A tyrosine on a strand of the target, a phage integrase SAM-like domain-containing protein from Bacteroidota, marked a site where aromatic rings lay among lysines and arginines.

The target sequence, possibly a single domain of the protein: MGKVKLRKKPISKGRMTLYLDIYPPVPNLNKKKFIRFHYLRLYIYQSPKLKVEKTHNRETLNLAKNICAKRQLEIQNRSV

The starting design, a 70-residue minibinder: SDKEKEKLFDKIFDEMMDEVFKEIERIEESIEKSGIKISDEDFQEIVDDLMQEAMDEAYEELMKMMKELS

Structure prediction before any mutation:
Amino acid sequence: MGKVKLRKKPISKGRMTLYLDIYPPVPNLNKKKFIRFHYLRLYIYQSPKLKVEKTHNRETLNLAKNICAKRQLEIQNRSV
Amino acid sequence: SDKEKEKLFDKIFDEMMDEVFKEIERIEESIEKSGIKISDEDFQEIVDDLMQEAMDEAYEELMKMMKELS
Repeated sequence: MGKVKLRKKPISKGRMTLYLDIYPPVPNLNKKKFIRFHYLRLYIYQSPKLKVEKTHNRETLNLAKNICAKRQLEIQNRSV
Repeated sequence: SDKEKEKLFDKIFDEMMDEVFKEIERIEESIEKSGIKISDEDFQEIVDDLMQEAMDEAYEELMKMMKELS
């Protein structure tokens, strides 16, 4: 059964970037690629100190988790 | 075993992802400084190509390490 995990990677300026780890890899619409890792272009603060930063992290992580869950469901619908 | 191969691949690839995201940041900074506008689709294609290259390199490194151990 396919699995989708939300992953985080530290990057510059005290931020972390978010991406999906999709295993086994899925076919891309470009047809000659399989995609295992999908970059979300979403960022969070690594050490949020201000309320606005904490709110941003919570909202961004919620969005990323929803995207991850949606992708998980799409994979399960294709190969159950 | 296949499970051990997958864990080794993940370790190699995770290290290569550090370089991928450094390159992504450099590209984003270059675009910002130049003022060049690039569509989200074109940017995602650049990123997909970088990640595919990193996956290919991680697989080659895995095969090289397995050959040297045998």

All structures and effects on binding described here were computed, and none was tested experimentally.

The binder met the site with two helices. Its Phe21, Ile24, Val47 and Met51 gathered around that tyrosine, target Tyr39, while its acidic side chains paired with the surrounding positive charges. Each round made one or two swaps in the parent sequence, the best binder up to that point.

The first round changed glutamate 28 to tryptophan and glutamate 45 to tyrosine. Glu28, in the first helix, had formed a salt bridge with target Arg41 and a hydrogen bond with target Tyr43; Glu45, in the second, had no lasting partner. Predicted binding deteriorated versus the parent sequence. The variant could not be placed reliably on the target, perhaps because a bulky, neutral indole could not replace the carboxylate.

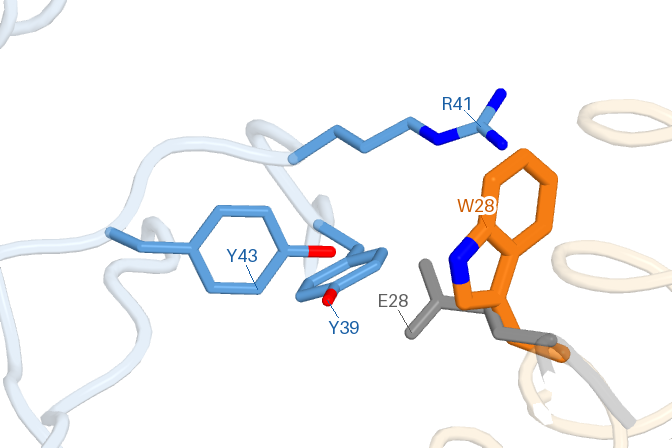
Glutamate 28 to tryptophan, overlaid on the earlier pose, with the old side chain gray, the new one orange, and target Tyr39, Arg41 and Tyr43 blue. Each close-up shows one of several predicted models, with close polar atoms joined by dashes; the text counts only contacts that most of the models share.

Round two changed phenylalanine 43 to asparagine, removing a second-helix ring that had rested against target Arg41. As far as binding the target went, the swap was predicted to be detrimental. No dependable pose emerged. A small polar amide probably lacked the broad face that a ring offers an arginine.

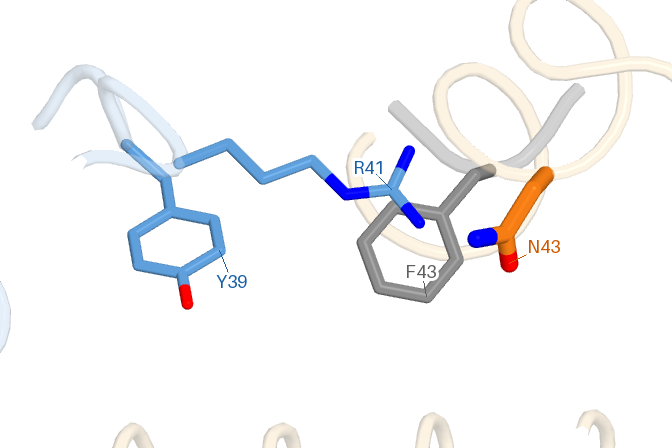
Phenylalanine 43 to asparagine, overlaid on the earlier pose beside target Tyr39 and Arg41.

Round three changed valine 47 to tyrosine and aspartate 48 to glutamine, both in the second helix. Val47 had packed against target Tyr39, while Asp48 only grazed target Ile35. The variant showed a loss of predicted affinity, and its placement was uncertain. Tyrosine may have crowded a space suited to valine, though either swap could have been responsible.

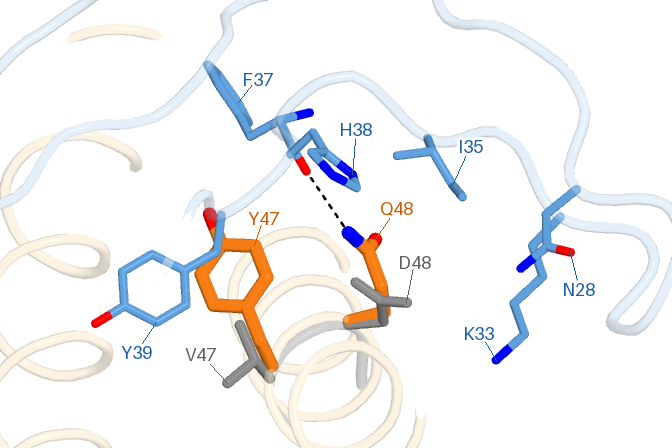
Valine 47 to tyrosine and aspartate 48 to glutamine, near target Ile35, Phe37, His38 and Tyr39.

Round four changed phenylalanine 21 to leucine. From the first helix, the ring had touched target Lys9, Ile11, Thr17, Tyr19 and Tyr39. Predicted binding improved over the parent sequence, and the swap was kept. Leucine retained the contacts with Lys9, Thr17 and Tyr39, while binder Met17 gained target Phe37 and binder Phe43 gained target Tyr39. A smaller hydrophobic side chain may have let both helices settle more comfortably.

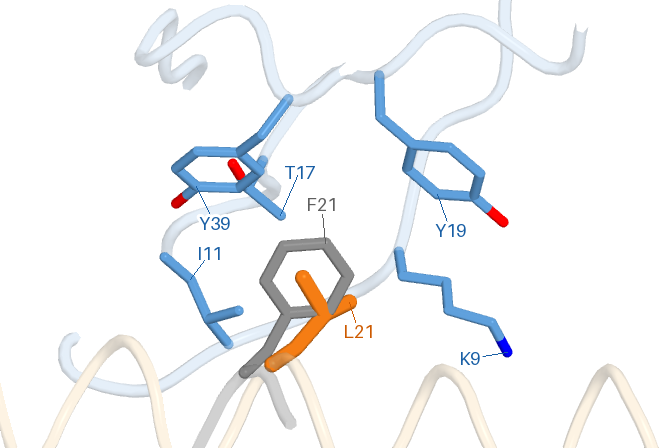
Phenylalanine 21 to leucine, among target Lys9, Ile11, Thr17, Tyr19 and Tyr39.

Round five changed the new leucine 21 to alanine, along with methionine 55 to phenylalanine. Met55, in the second helix, had lain against target Arg36 and Phe37. For modelled binding, the pair was strongly detrimental, and no convincing pose remained. Alanine may have left a hollow, or the rigid ring may have fitted poorly in place of flexible methionine.

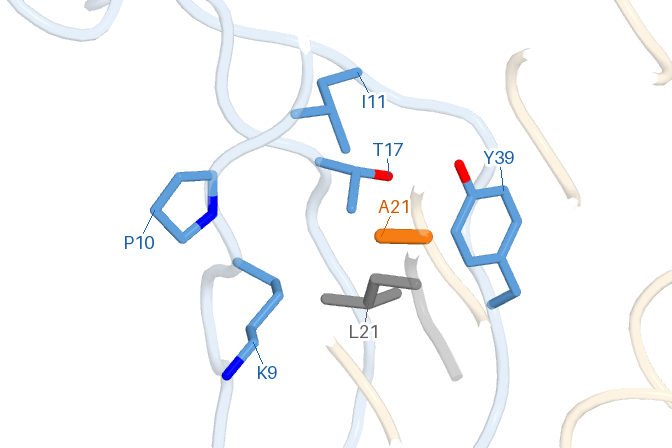
Leucine 21 to alanine, with target Lys9, Ile11, Thr17 and Tyr39.

Round six changed leucine 21 to arginine and phenylalanine 43 to tyrosine, altering two side chains that both touched target Tyr39. The result was a large loss of predicted affinity, with no trustworthy placement. Arginine would have brought positive charge near target Lys9, a plausible penalty that could not be separated from the added hydroxyl at binder position 43.

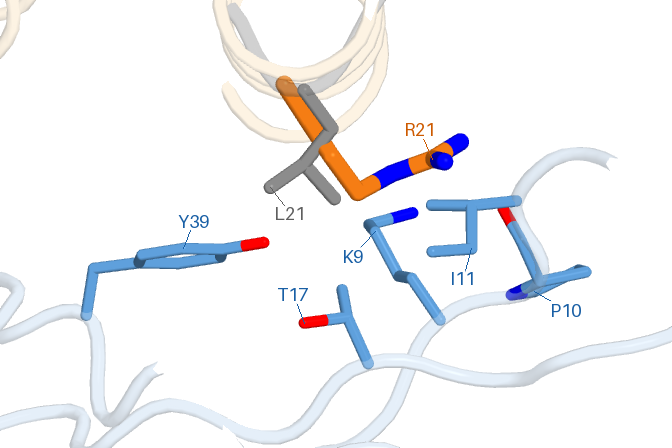
Leucine 21 to arginine, overlaid on the earlier pose near target Lys9, Thr17 and Tyr39.

Round seven changed glutamate 6 to phenylalanine and methionine 51 to leucine. In this parent, first-helix Glu6 had no stable target contact, and second-helix Met51 leaned on target Phe37. Computed binding improved, and both swaps were carried forward. Phe6 found no regular partner, and Leu51 stayed against the same ring. Leucine may have fitted it more neatly, but the contacts neither explained the gain nor assigned it to one swap.

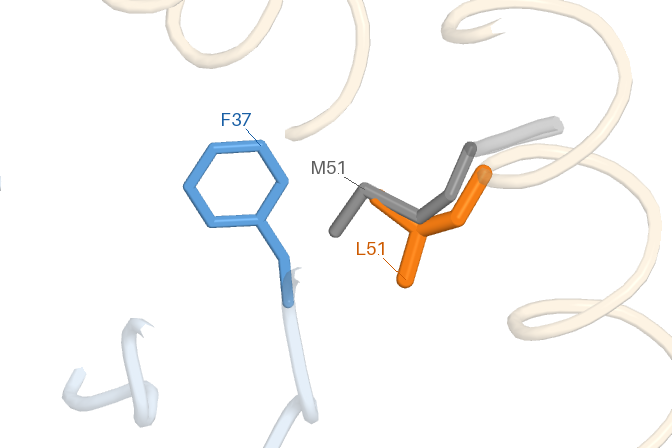
Methionine 51 to leucine, beside target Phe37.

Round eight changed phenylalanine 43 to valine, again removing the ring beside target Arg41. The swap was predicted to be highly detrimental to binding, and the pose was unresolved. Together with the asparagine result, this suggested that the position needed the reach or flat face of a ring, and that hydrophobicity alone was insufficient.

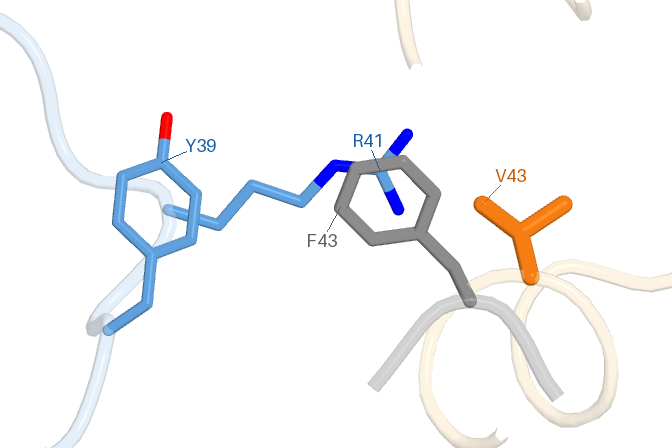
Phenylalanine 43 to valine, overlaid on the earlier pose beside target Tyr39 and Arg41.

Round nine changed aspartate 10 to glutamate in the first helix and glutamate 68 to alanine near the end of the second. Neither old residue had a persistent target contact in this parent. The variant gained predicted affinity and became the parent sequence. Glu10 formed a salt bridge with target Arg36, despite approaching the like charge of target Asp21, while Ala68 made no regular contact. Glutamate's extra methylene offered a likely reason, although that swap was not tested alone.

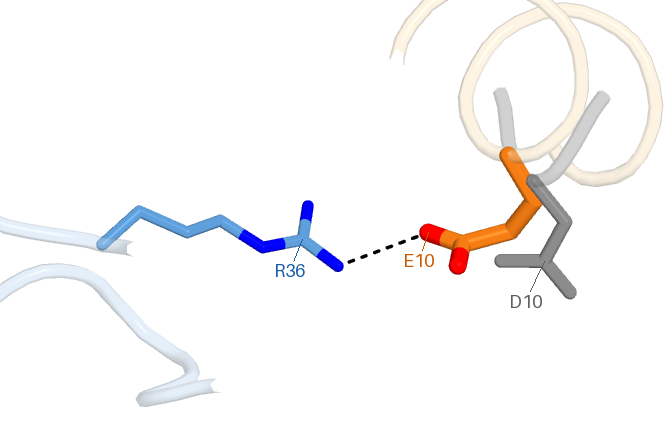
Aspartate 10 to glutamate, beside target Arg36.

Round ten changed aspartate 18 to serine and glutamate 25 to aspartate, both in the first helix. Asp18 had packed and paired its charge with target Lys9. Glu25 had touched target Ile11 and Ser12, hydrogen-bonded to that serine's backbone and side chain, and bridged to target Arg15. Predicted binding held steady, and the parent sequence was retained. Ser18 hydrogen-bonded to the lysine and Asp25 preserved the polar links, which probably made the shorter side chains tolerable.

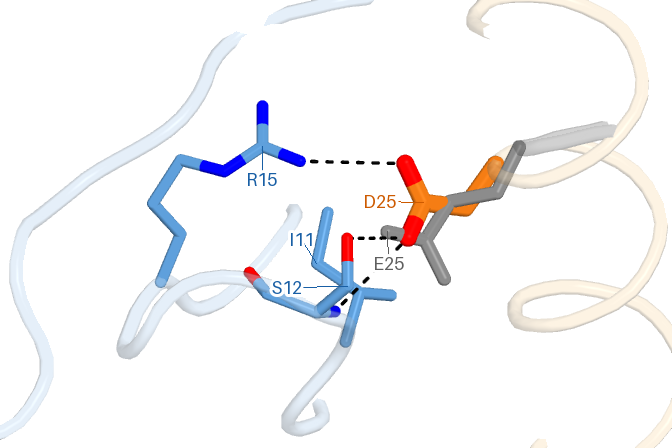
Glutamate 25 to aspartate, with target Ile11, Ser12 and Arg15.

Round eleven repeated glutamate 25 to aspartate, now with methionine 55 to isoleucine at the contact with target Arg36 and Phe37. For computed binding, the combination was detrimental. This time Asp25 lacked the bridge to target Arg15, Ile55 only brushed methionine's partners, and binder Gln52 left target Lys33. Since aspartate had been tolerated before, isoleucine's shorter reach was a reasonable suspect, though the missing bridge may also have mattered.

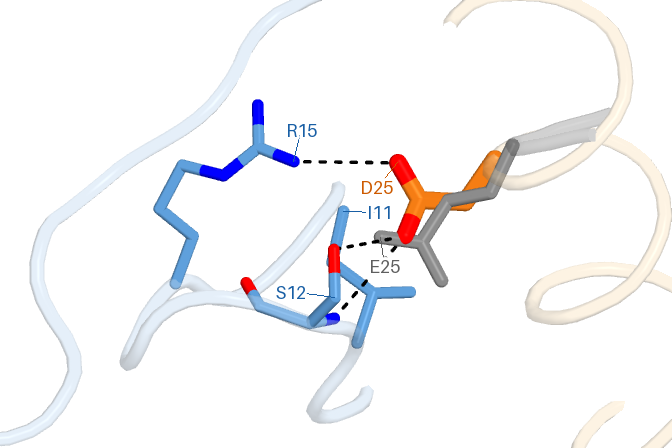
Glutamate 25 to aspartate in this variant, near target Ile11, Ser12 and Arg15.

Round twelve changed aspartate 18 to serine, removing a salt bridge to target Lys9, and lysine 64 to glutamate, at a second-helix position without a steady partner. Modelled binding deteriorated versus the parent sequence. Ser18 scarcely reached the target lysine, binder Gln44 lost its hydrogen bond to the backbone of target Tyr39, and binder Asp49 lost its bridge to target Lys31. Serine's adequacy seemed to depend on the accompanying swap.

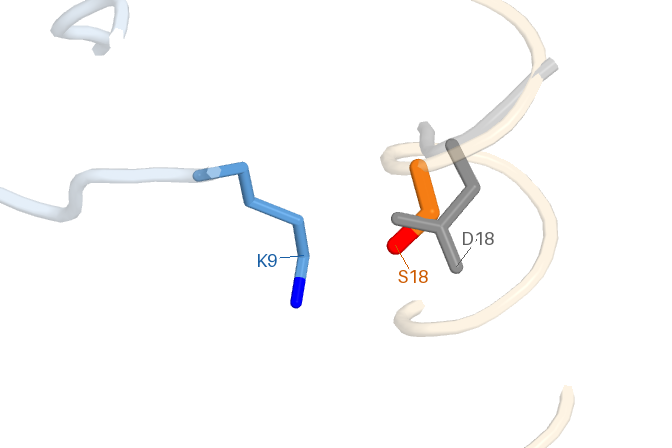
Aspartate 18 to serine, beside target Lys9.

Round thirteen changed methionine 17 to leucine and isoleucine 38 to valine. First-helix Met17 had spanned target Lys9, Tyr19 and Phe37, whereas Ile38, in the binder's loop, had no consistent contact. Predicted affinity fell sharply. Leu17 kept the first two partners, but both it and binder Met16 lost Phe37. Binder Asp18 also stopped packing against target Lys9, although binder Leu21 gained target Ile11. Poorer coverage of the target's phenylalanine was a possible cause.

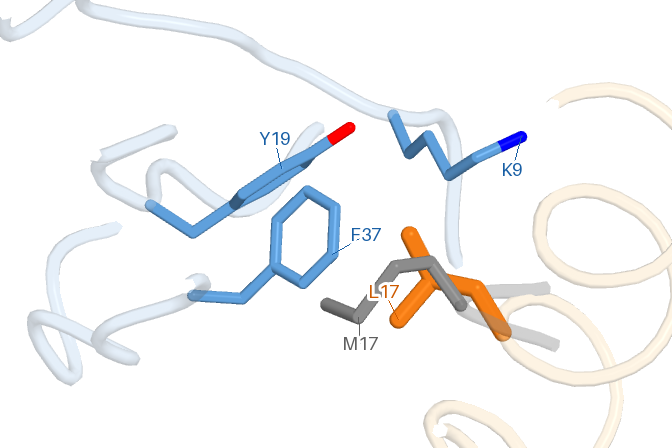
Methionine 17 to leucine, among target Lys9, Tyr19 and Phe37.

Round fourteen changed aspartate 2 to glutamate and aspartate 48 to glutamine, one in each helix and neither in steady contact with the target. The pair was predicted to be detrimental to binding. Gln48 met target Ile35 and hydrogen-bonded to the backbone of target Phe37. Meanwhile, binder Asp49 switched from target Lys31 to Lys33, which binder Gln52 no longer touched. The rearrangement may have cost more than it supplied, but the contacts gave no clear explanation.

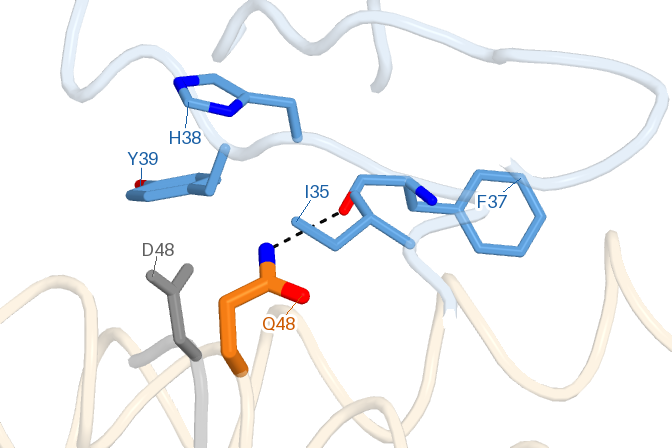
Aspartate 48 to glutamine, near target Ile35, Phe37, His38 and Tyr39.

Round fifteen combined aspartate 18 to serine, at the bridge to target Lys9, with aspartate 48 to glutamine, at an unpartnered position. Predicted binding deteriorated greatly versus the parent sequence, and no reliable pose was found. Removing both negative charges may have weakened attraction to this basic surface.

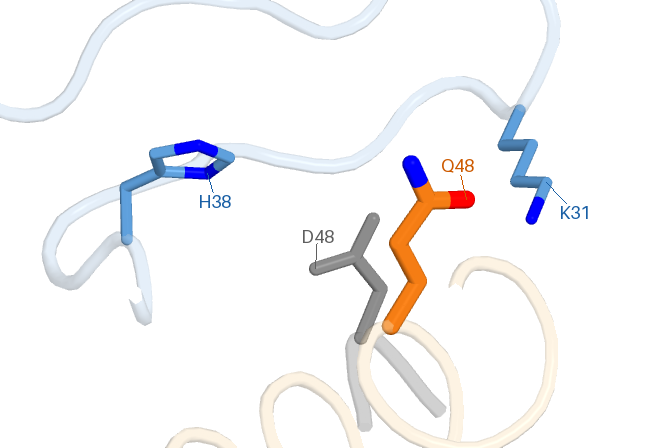
Aspartate 48 to glutamine, overlaid on the earlier pose near target Lys31 and His38.

Round sixteen changed leucine 21 to threonine and glutamate 25 to methionine. Leu21 had nestled among target Lys9, Thr17, Tyr19 and Tyr39, and Glu25 had made polar links to target Ser12 and Arg15. The variant suffered a large loss of predicted affinity. Thr21 hydrogen-bonded to Tyr39 but packed only against Lys9. Met25 touched target Ile11 and Tyr43 without any polar links, and binder Glu10 lost target Arg36. Each new side chain probably brought unsuitable polarity to its surroundings.

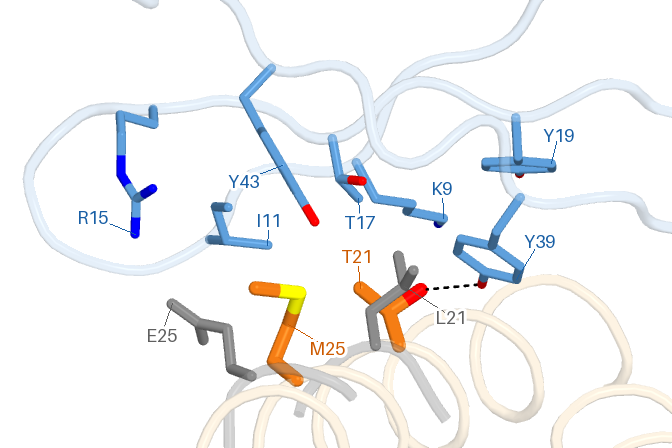
Leucine 21 to threonine and glutamate 25 to methionine, with target Lys9, Ile11, Arg15, Tyr39 and Tyr43.

Round seventeen changed methionine 17 to leucine alone, at the contact with target Lys9, Tyr19 and Phe37. For modelled binding, the swap was severely detrimental. Binder positions 16 and 17 again lost Phe37, and binder Asp18 and Gln52 lost packing contacts. This swap could therefore account for round thirteen by itself, probably because branched leucine lacked methionine's reach.

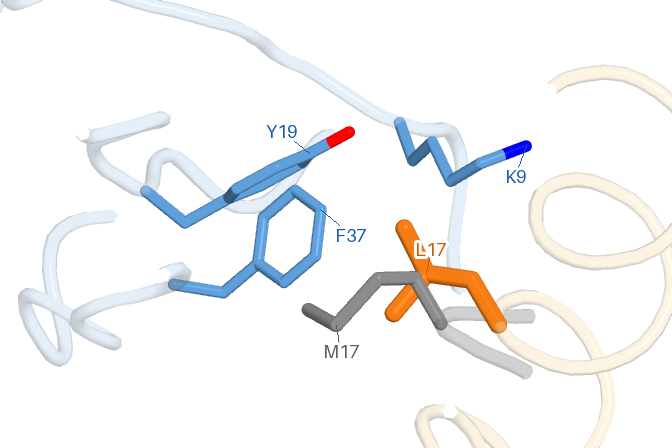
Methionine 17 to leucine as a single swap, with target Lys9, Tyr19 and Phe37.

The best design was the one from round nine, predicted to bind far better than the start and modelled with a confident interface. It carried glutamate 6 to phenylalanine, aspartate 10 to glutamate, phenylalanine 21 to leucine, methionine 51 to leucine and glutamate 68 to alanine.

Its sequence: SDKEKFKLFEKIFDEMMDEVLKEIERIEESIEKSGIKISDEDFQEIVDDLLQEAMDEAYEELMKMMKALS

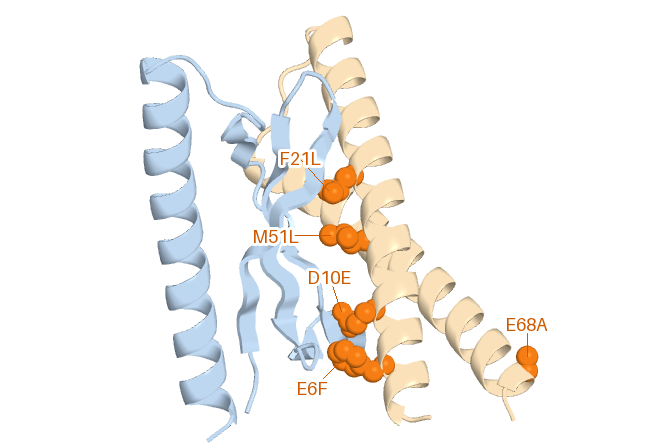
The whole final complex, with the target pale blue, the binder pale orange and side chains that differ from the start as orange spheres.

The predictions favored a closely fitted hydrophobic surface over target Phe37 and Tyr39. Single swaps gave the clearest evidence: a long, flexible methionine at binder position 17, leucine in preference to phenylalanine at 21, and phenylalanine at 43 against target Arg41. Binder Phe13, Met16, Ile24, Val47, Leu51 and Met55 completed that surface, though their individual contributions were not isolated.

Around it, the predictions favored acidic binder residues facing the target's positive charges: Glu10 with Arg36, Asp14 and Asp18 with Lys9, Glu25 with Arg15, Glu28 and Asp40 with Arg41, and Asp49 with Lys31. They disfavored leucine at binder position 17 and loss of the ring at 43. Paired swaps argued, less firmly, against tiny, polar or positive residues at 21, bulky rings at 28 or 47, glutamine at 48, methionine at 25 and replacement of Met55.